The target is a DUF4440 domain-containing protein from Deinococcus.

Target sequence: MPDLDALLALDDRWNAAYHHGDPTALEGVLAADWLGFLPDGRSISRADLITHFPVDPAPTLMIERHAARIHGDTAVTRLTLYEGPNRIQSVLRVYAHADGHWQAISAQVVP

Starting antibody Fv, with heavy (HC) and light (LC) chains each numbered sequentially: VH: QVQLVQSGAEVKKPGASVKVSCKAFGYNFFLYKIHWVRQAPGQGLEWVGWIRIYRGDTNYAQKFQGRVTMTRDTSISTAYMELSRLRSDDTAVYYCARSHVVQDQLDIWGQGTMVTVSS VL: DIQMTQSPSSVSASVGDRVTIACRASESVDNSVNWYQQRPGKAPQLLIYAADYLYSGVPSRFSGSGSGTDFTLTINSLQPEDFATYYCQQYYNYPFTFGGGTKLEIK

Here is the predicted structure of the unmutated complex.
């Protein structure tokens, strides 16, 4: 059965990629066909996310996970990114469990 | 290569408006914010505000609230800053600069646009 | 608004010298400080972000330090191309604000 600790570890690897400016860590998080969505309905490809991922560390970025839920082989996490007192972005991340491991399959930047 | 190219210099009279453009090349425009920073002759840098490209929302320094409008046209990868009711102390070089949507370091800057307000 | 007070306003130094530029915030900005270099007639360029992280491609003779309210940019072994004006900037809270600048002149 997929477990919560493994899911949270992968979600934390995504967050650590921001803190360390490490897009290569993201390659191990995202499924090959990952697709993200912006509030206006525009999609962002895996290649776009990785290619434009900040390569400079963001140690002042605070990332708060509000929720994590597993239902079968599917999971979601909901997070908010802050800089100082200011909310930057809220995101819903979607994961699938297959072949004994979790991968991120999508994300939605919350309106 | 990644770059921001701005429109040319403007000379305006007090009370007029100016609209400066900033065209982005070589990267996914939607994943970034465009900031505007100005510099009066012989003076330091002053942050005017930013526009977040994918959402179209803005954050303006209070000093400019009510006189500045930042917009973008995503079909041509271009951001705009319009400043109205110009006065002589608006004379400055206006720079656009980008940051990633989750960051605020300004890593790529345009060449600057001189706006001169004189009677 | 968070004021960034930069000192000195200008400094003269010789090639090979160590130069230190200070920036003080009127309230805590944690580590949310950038440093920029602006050569005459050019757009600013990012040197340091998050107080002490060196931006890609910037020579290692540049370094940043500090947290909270007191920040320092240091240039070790000053080179002729370092003649420029240097600005700190906080991005902790809106509006983002710059220091007044430090003009570095080479003797």
């Amino acid at each position: 059965m997929p477990d919560l600790d493994a899911l949270l570890a992968l979600d934390d690897r995504w967050n650590a990629a921001y803190h360390h400016g490490d897009p290569t860590a993201l390659e191990g998080v995202l499924a090959a066909d990952w697709l993200g969505f912006l509030p206006d309905g525009r999609s962002i490809s895996r290649a776009d996310l990785i290619t434009h991922f900040p390569v400079d560390p963001a140690p002042t970025l605070m990332i708060e996970r509000h929720a994590a839920r597993i239902h079968g082989d599917t999971a979601v996490t909901r997070l908010t990114l802050y800089e100082g007192p200011n909310r930057i972005q809220s995101v819903l991340r979607v994961y699938a469990h297959a072949d004994g491991h979790w991968q991120a399959i999508s994300a939605q930047v919350v309106p | 290569q990644v770059q921001l190219v701005q429109s040319g210099a403007e000379v305006k009279k007090p009370g007029a408006s100016v609209k400066v453009s900033c065209k982005a090349f070589g990267y996914n425009f939607f994943l970034y914010k465009i900031h505007w920073v100005r510099q009066a002759p012989g003076q330091g840098l002053e942050w005017v505000g930013w526009i977040r490209i994918y959402r179209g929302d803005t954050n303006y320094a209070q000093k400019f609230q009510g006189r500045v409008t930042m917009t973008r046209d995503t079909s041509i990868s271009t951001a705009y800053m319009e400043l109205s009711r110009l006065r002589s102390d608006d004379t400055a070089v206006y720079y656009c600069a980008r940051s990633h949507v989750v960051q605020d370091q300004l890593d790529i800057w345009g060449q600057g646009t001189m706006v001169t307000v004189s009677s | 608004d968070i004021q960034m007070t930069q000192s000195p306003s200008s400094v003269s130094a010789s090639v090979g010298d160590r130069v230190t530029i200070a920036c003080r915030a009127s309230e805590s900005v944690d580590n949310s400080v950038n440093w920029y270099q602006q050569r005459p007639g050019k757009a600013p360029q990012l040197l340091i972000y998050a107080a002490d992280y060196l931006y890609s491609g910037v020579p290692s003779r540049f370094s940043g330090s500090g947290s909270g309210t007191d920040f320092t940019l240091t240039i070790n072994s000053l080179q002729p191309e370092d003649f420029a004006t240097y600005y700190c900037q906080q991005y902790y809270n809106y509006p983002f604000t710059f220091g007044g600048g430090t003009k570095l002149e080479i003797k």

All structures and binding outcomes here are computed predictions, not measurements.

The first mutant, HC H100P, ranks far worse than the starting design. The CDR-H3 histidine hydrogen-bonds to the backbone of target H52 and rests against P54. Proline has no hydrogen-bonding side chain and may distort the loop, which could explain why no reliable binding pose emerges.

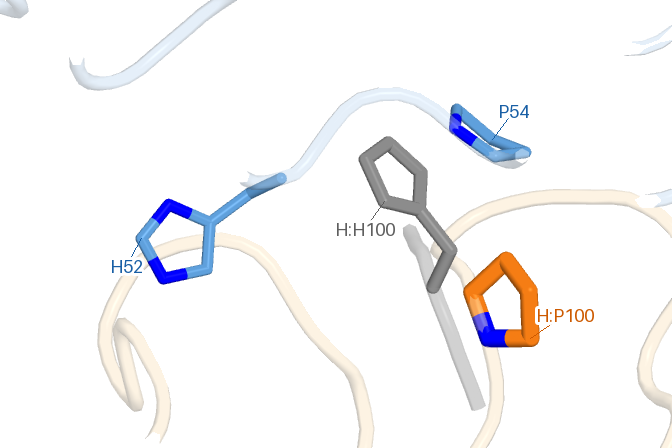
HC H100P overlaid on the earlier pose near target H52 and P54, with the old side chain gray, the new one orange and target residues blue. Throughout, dashed lines are the polar contacts of just the one model drawn; some don't hold up in repeat predictions, and the text doesn't count them.

With HC Q103F, predicted affinity falls sharply. The glutamine touches target P54 and hydrogen-bonds to the backbone of D56. Phenylalanine is bulkier and cannot make that bond, though the modelled complex is too uncertain to show where its ring goes.

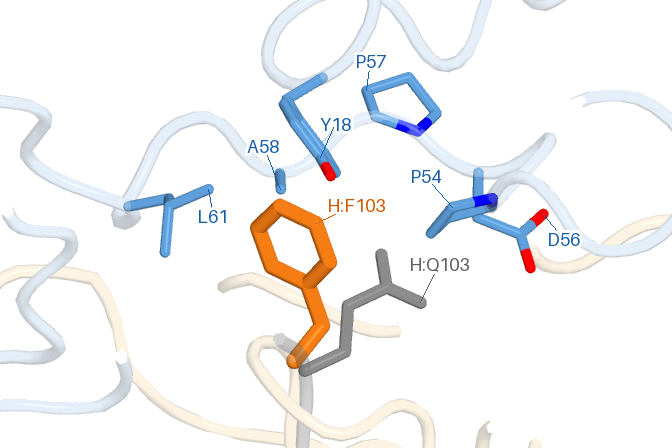
HC Q103F overlaid on the earlier pose, near target P54, D56 and P57.

Pairing HC F30Y with HC R52L has a strongly negative predicted effect. Beforehand, HC F30 lies against target R42, and HC R52 hydrogen-bonds to the backbone of target I88. Leucine cannot replace that bond, but with two changes and no dependable pose, the cause stays open.

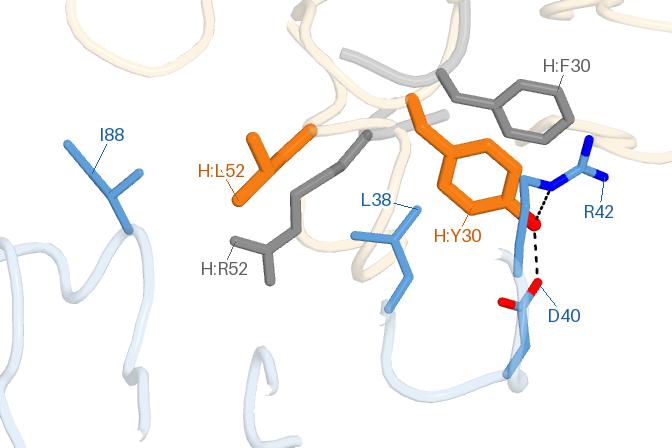
HC F30Y and HC R52L with target L38, D40, R42 and I88.

HC D104K together with LC Y53H underperforms badly in silico. The aspartate only grazes target E83, while the tyrosine covers target P57 and P59. Lysine near a glutamate looks attractive on paper, yet the mutant finds no convincing placement. A smaller ring against the prolines or a disturbed CDR-H3 could be responsible.

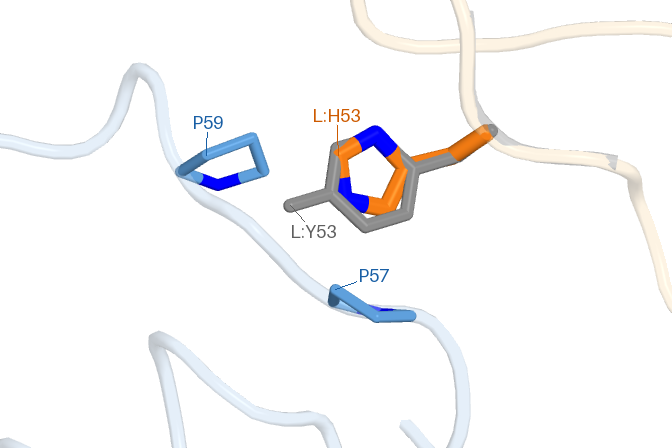
LC Y53H overlaid on the earlier pose, beside target P57 and P59.

Combining HC L31H and LC A50W ranks far worse. The leucine sits against target I44 and H52, and the alanine against target P59. One change adds polarity to a greasy contact and the other adds considerable bulk. Either might disrupt the fit, but the predicted arrangement is too unsure to say.

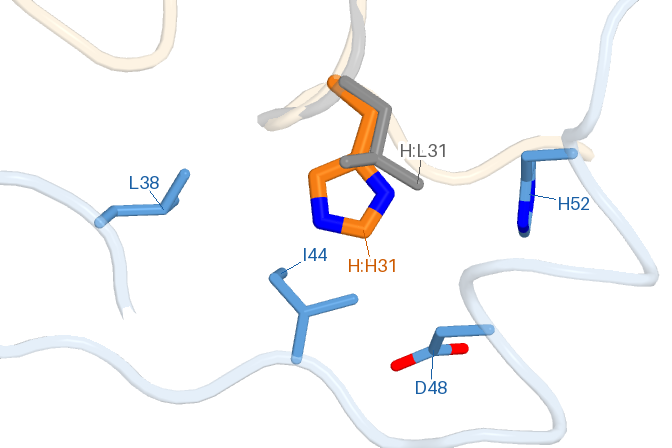
HC L31H overlaid on the earlier pose, among target L38, I44, D48 and H52.

LC S56T leaves predicted affinity about the same. Serine hardly reaches target D56, whereas threonine hydrogen-bonds to it. A bond at the rim may do little more than replace one to water. The starting sequence remains the working design.

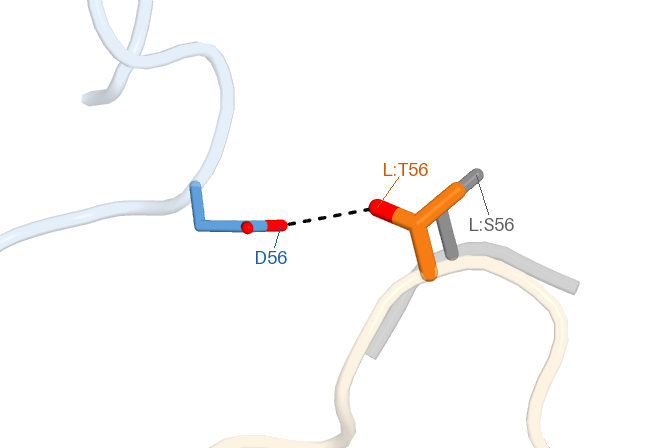
LC S56T next to target D56.

For HC V102W, the predicted effect is strongly negative. Valine nestles against target Y18 and L81, a good hydrophobic match. The much larger tryptophan yields no trustworthy pose, suggesting that this version of the antibody has trouble accommodating it.

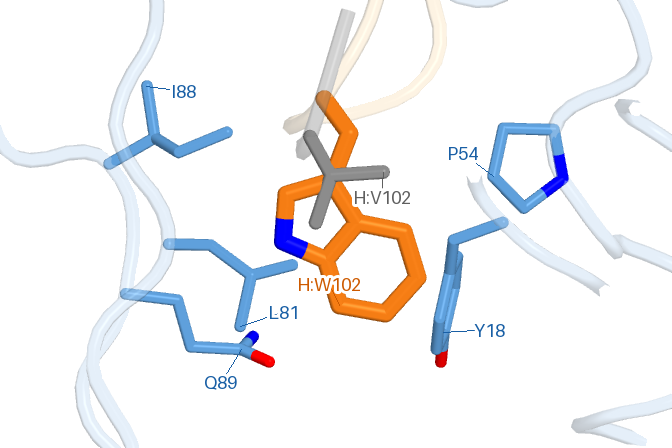
HC V102W with target Y18, P54, L81, I88 and Q89.

HC R55D outperforms the working design in silico and is carried forward. The CDR-H2 arginine hydrogen-bonds to the backbone of target V110 and touches P111, while aspartate makes no consistent contact with the target. The contacts do not explain this gain.

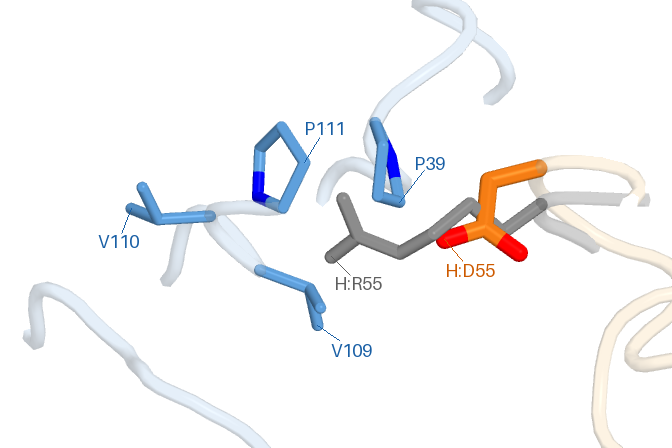
HC R55D near target P39, V109, V110 and P111.

Adding HC N28L makes predicted affinity rise sharply, and the change joins the working design. The CDR-H1 asparagine leans on target H52 and makes a backbone hydrogen bond to it. Leucine instead lies against both D48 and H52 on the target. Elsewhere, HC F30 gains contact with target I44, and HC H100 loses its bond to the target H52 backbone. Nonpolar packing along this helical patch appears to be worth more than the lost bonds.

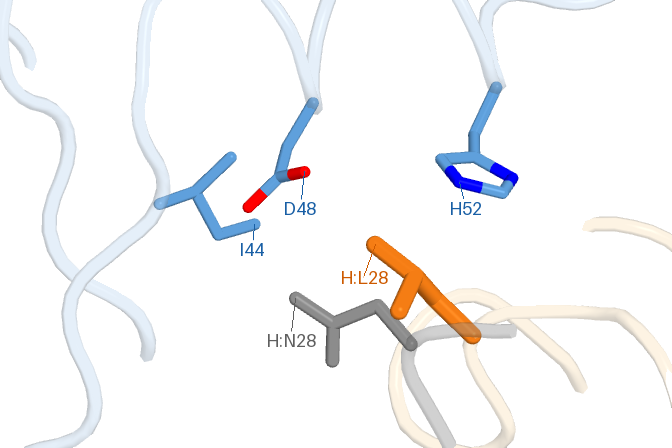
HC N28L beside target I44, D48 and H52.

The mutant carrying HC Y54R and LC Y91L ranks far worse than this new working design. HC Y54 spreads over target L38, P39 and V109 and hydrogen-bonds to Q89; arginine keeps only the bond. LC Y91 rests on target E83, while leucine finds no lasting partner. HC Q103 also slips off target P54, and LC S32 loses its bond to target E83. Lost aromatic packing is a likely cause, though the two changes cannot be separated.

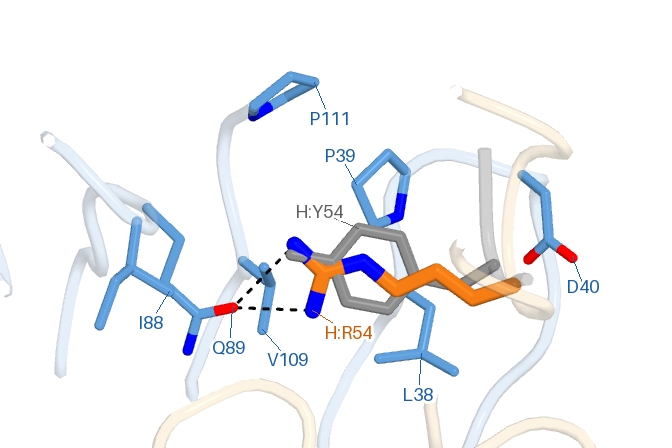
HC Y54R with target residues including L38, P39, Q89 and V109.

When HC R52N accompanies LC S56T, predicted affinity falls steeply. The shorter asparagine loses arginine's bond to the target I88 backbone, and HC Q103 loses its bond to the target D56 backbone. Bonds gained from LC T56 to target D56 and from LC N93 to target N86 do not compensate. Since LC S56T alone is neutral in the starting design, HC R52N is the likelier cause.

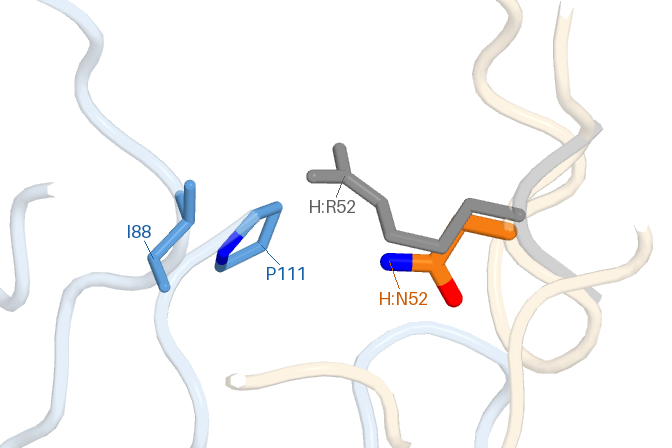
HC R52N near target I88 and P111.

LC Y55F ranks about level with the working design and is not kept. Both rings sit against target D56, so the tyrosine hydroxyl seems to contribute little.

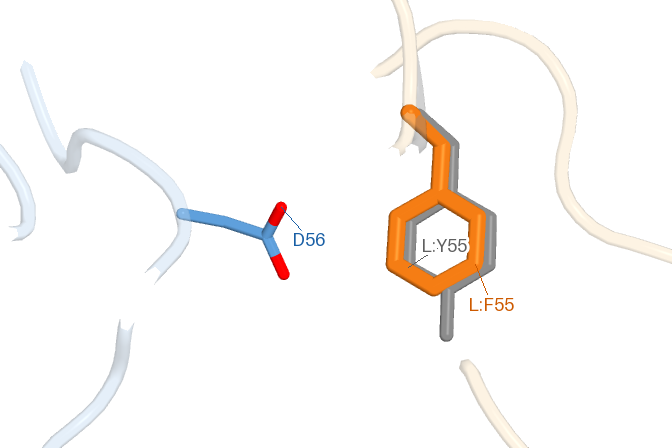
LC Y55F beside target D56.

HC V102W, now on the design containing HC R55D and HC N28L, has a roughly neutral predicted effect. Tryptophan keeps valine's contacts with target Y18 and L81 and adds L61, I88 and Q89. HC Q103 picks up target A58, and LC Y91 reaches target T60. In exchange, HC Q103 gives up target P54 and its bond to D56, HC L31 leaves target H52, and HC D104 approaches the similarly charged target E83. Gains and losses seem to cancel, and valine stays. A change that is costly in one background can thus be tolerated in another.

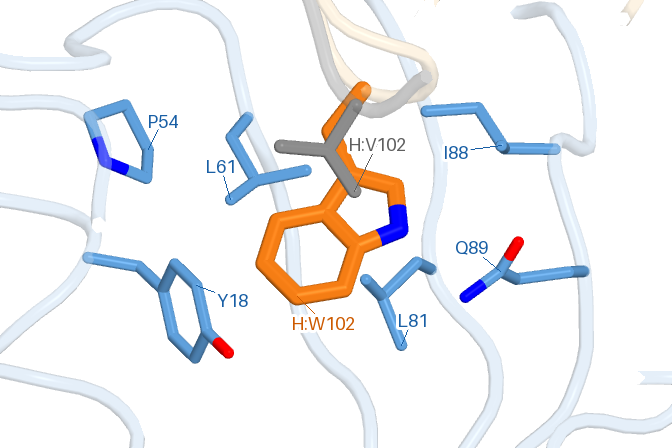
HC V102W among target Y18, P54, L61, L81, I88 and Q89.

HC F30L plus LC S32H has a positive predicted effect, and both enter the working design. Leucine retains phenylalanine's contacts with target L38 and R42 but drops I44. Histidine trades serine's hydrogen bond to target E83 for packing against T60, E83 and G84, plus a bond to the G84 backbone. Meanwhile, HC V102 gains target L61 and LC Y91 gains target T60. HC L31 loses target H52, LC N93 loses target P85, and HC D104 moves near the negative charge of target E83. Histidine's broader reach is a plausible source of the gain, but neither change is tested alone.

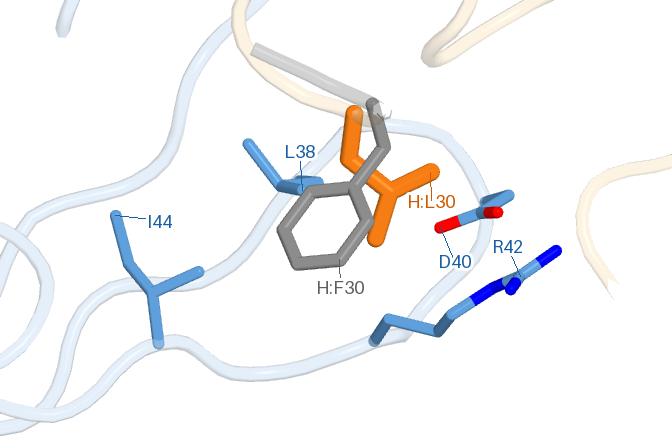
HC F30L with target L38, D40, R42 and I44.

With HC Y27G and LC Y94H, predicted affinity holds about steady, and neither is kept. HC position 27 only brushes target H52, whether tyrosine or glycine. At LC 94, histidine preserves tyrosine's contact with target N86 and adds a hydrogen bond, with no evident net benefit for the pair.

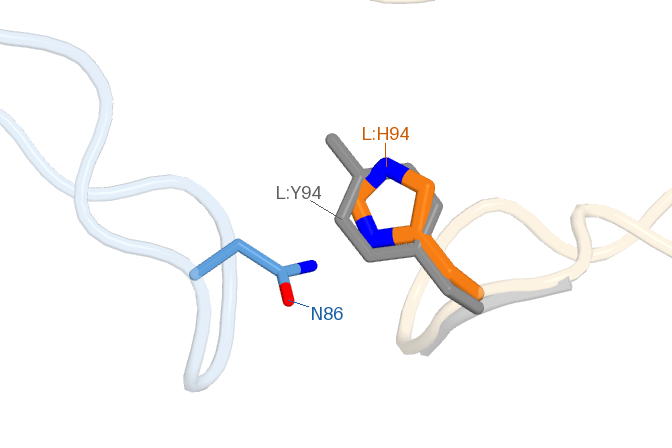
LC Y94H next to target N86.

The best design overall carries HC N28L, HC F30L, HC R55D and LC S32H. It ranks far better than the start, and its interface is predicted with confidence.

Final sequence: VH: QVQLVQSGAEVKKPGASVKVSCKAFGYLFLLYKIHWVRQAPGQGLEWVGWIRIYDGDTNYAQKFQGRVTMTRDTSISTAYMELSRLRSDDTAVYYCARSHVVQDQLDIWGQGTMVTVSS VL: DIQMTQSPSSVSASVGDRVTIACRASESVDNHVNWYQQRPGKAPQLLIYAADYLYSGVPSRFSGSGSGTDFTLTINSLQPEDFATYYCQQYYNYPFTFGGGTKLEIK

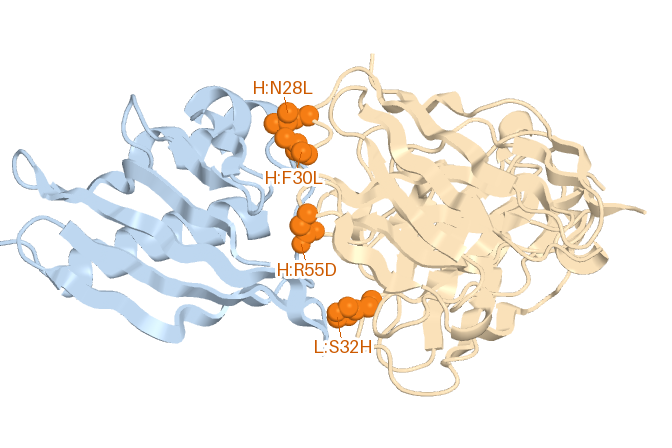
The whole final complex, with the target pale blue, the antibody pale orange and side chains that differ from the start as orange spheres.

Against this target, the predictions favor hydrophobic and aromatic packing, supported by a few hydrogen bonds to the target's backbone. On the heavy chain, that means leucine at 28 against target D48 and H52, tyrosine at 54 over target L38, P39 and V109, and valine at 102 against target Y18, L61 and L81. Long polar side chains, HC R52 and HC Q103, reach the backbones of target I88 and D56, while HC H100 rests on target P54. Aspartate ranks above arginine at HC 55, for reasons that remain unclear.

On the light chain, the favored design surrounds target D56 to P59 with tyrosines at 49, 53 and 55 and alanine at 50, though phenylalanine serves as well at 55. LC Y91, Y92 and Y94 cover target E83 to N86, joined by LC H32, which is favored in combination with HC L30.

The predictions argue against proline at HC 100 and phenylalanine at HC 103, and tryptophan at HC 102 is neutral at best. Paired changes also suggest caution about shortening HC R52 or replacing the tyrosines at HC 54, LC 53 and LC 91. Extra hydrogen bonds from LC 56 or LC 94 bring no clear predicted gain in the mutants tried.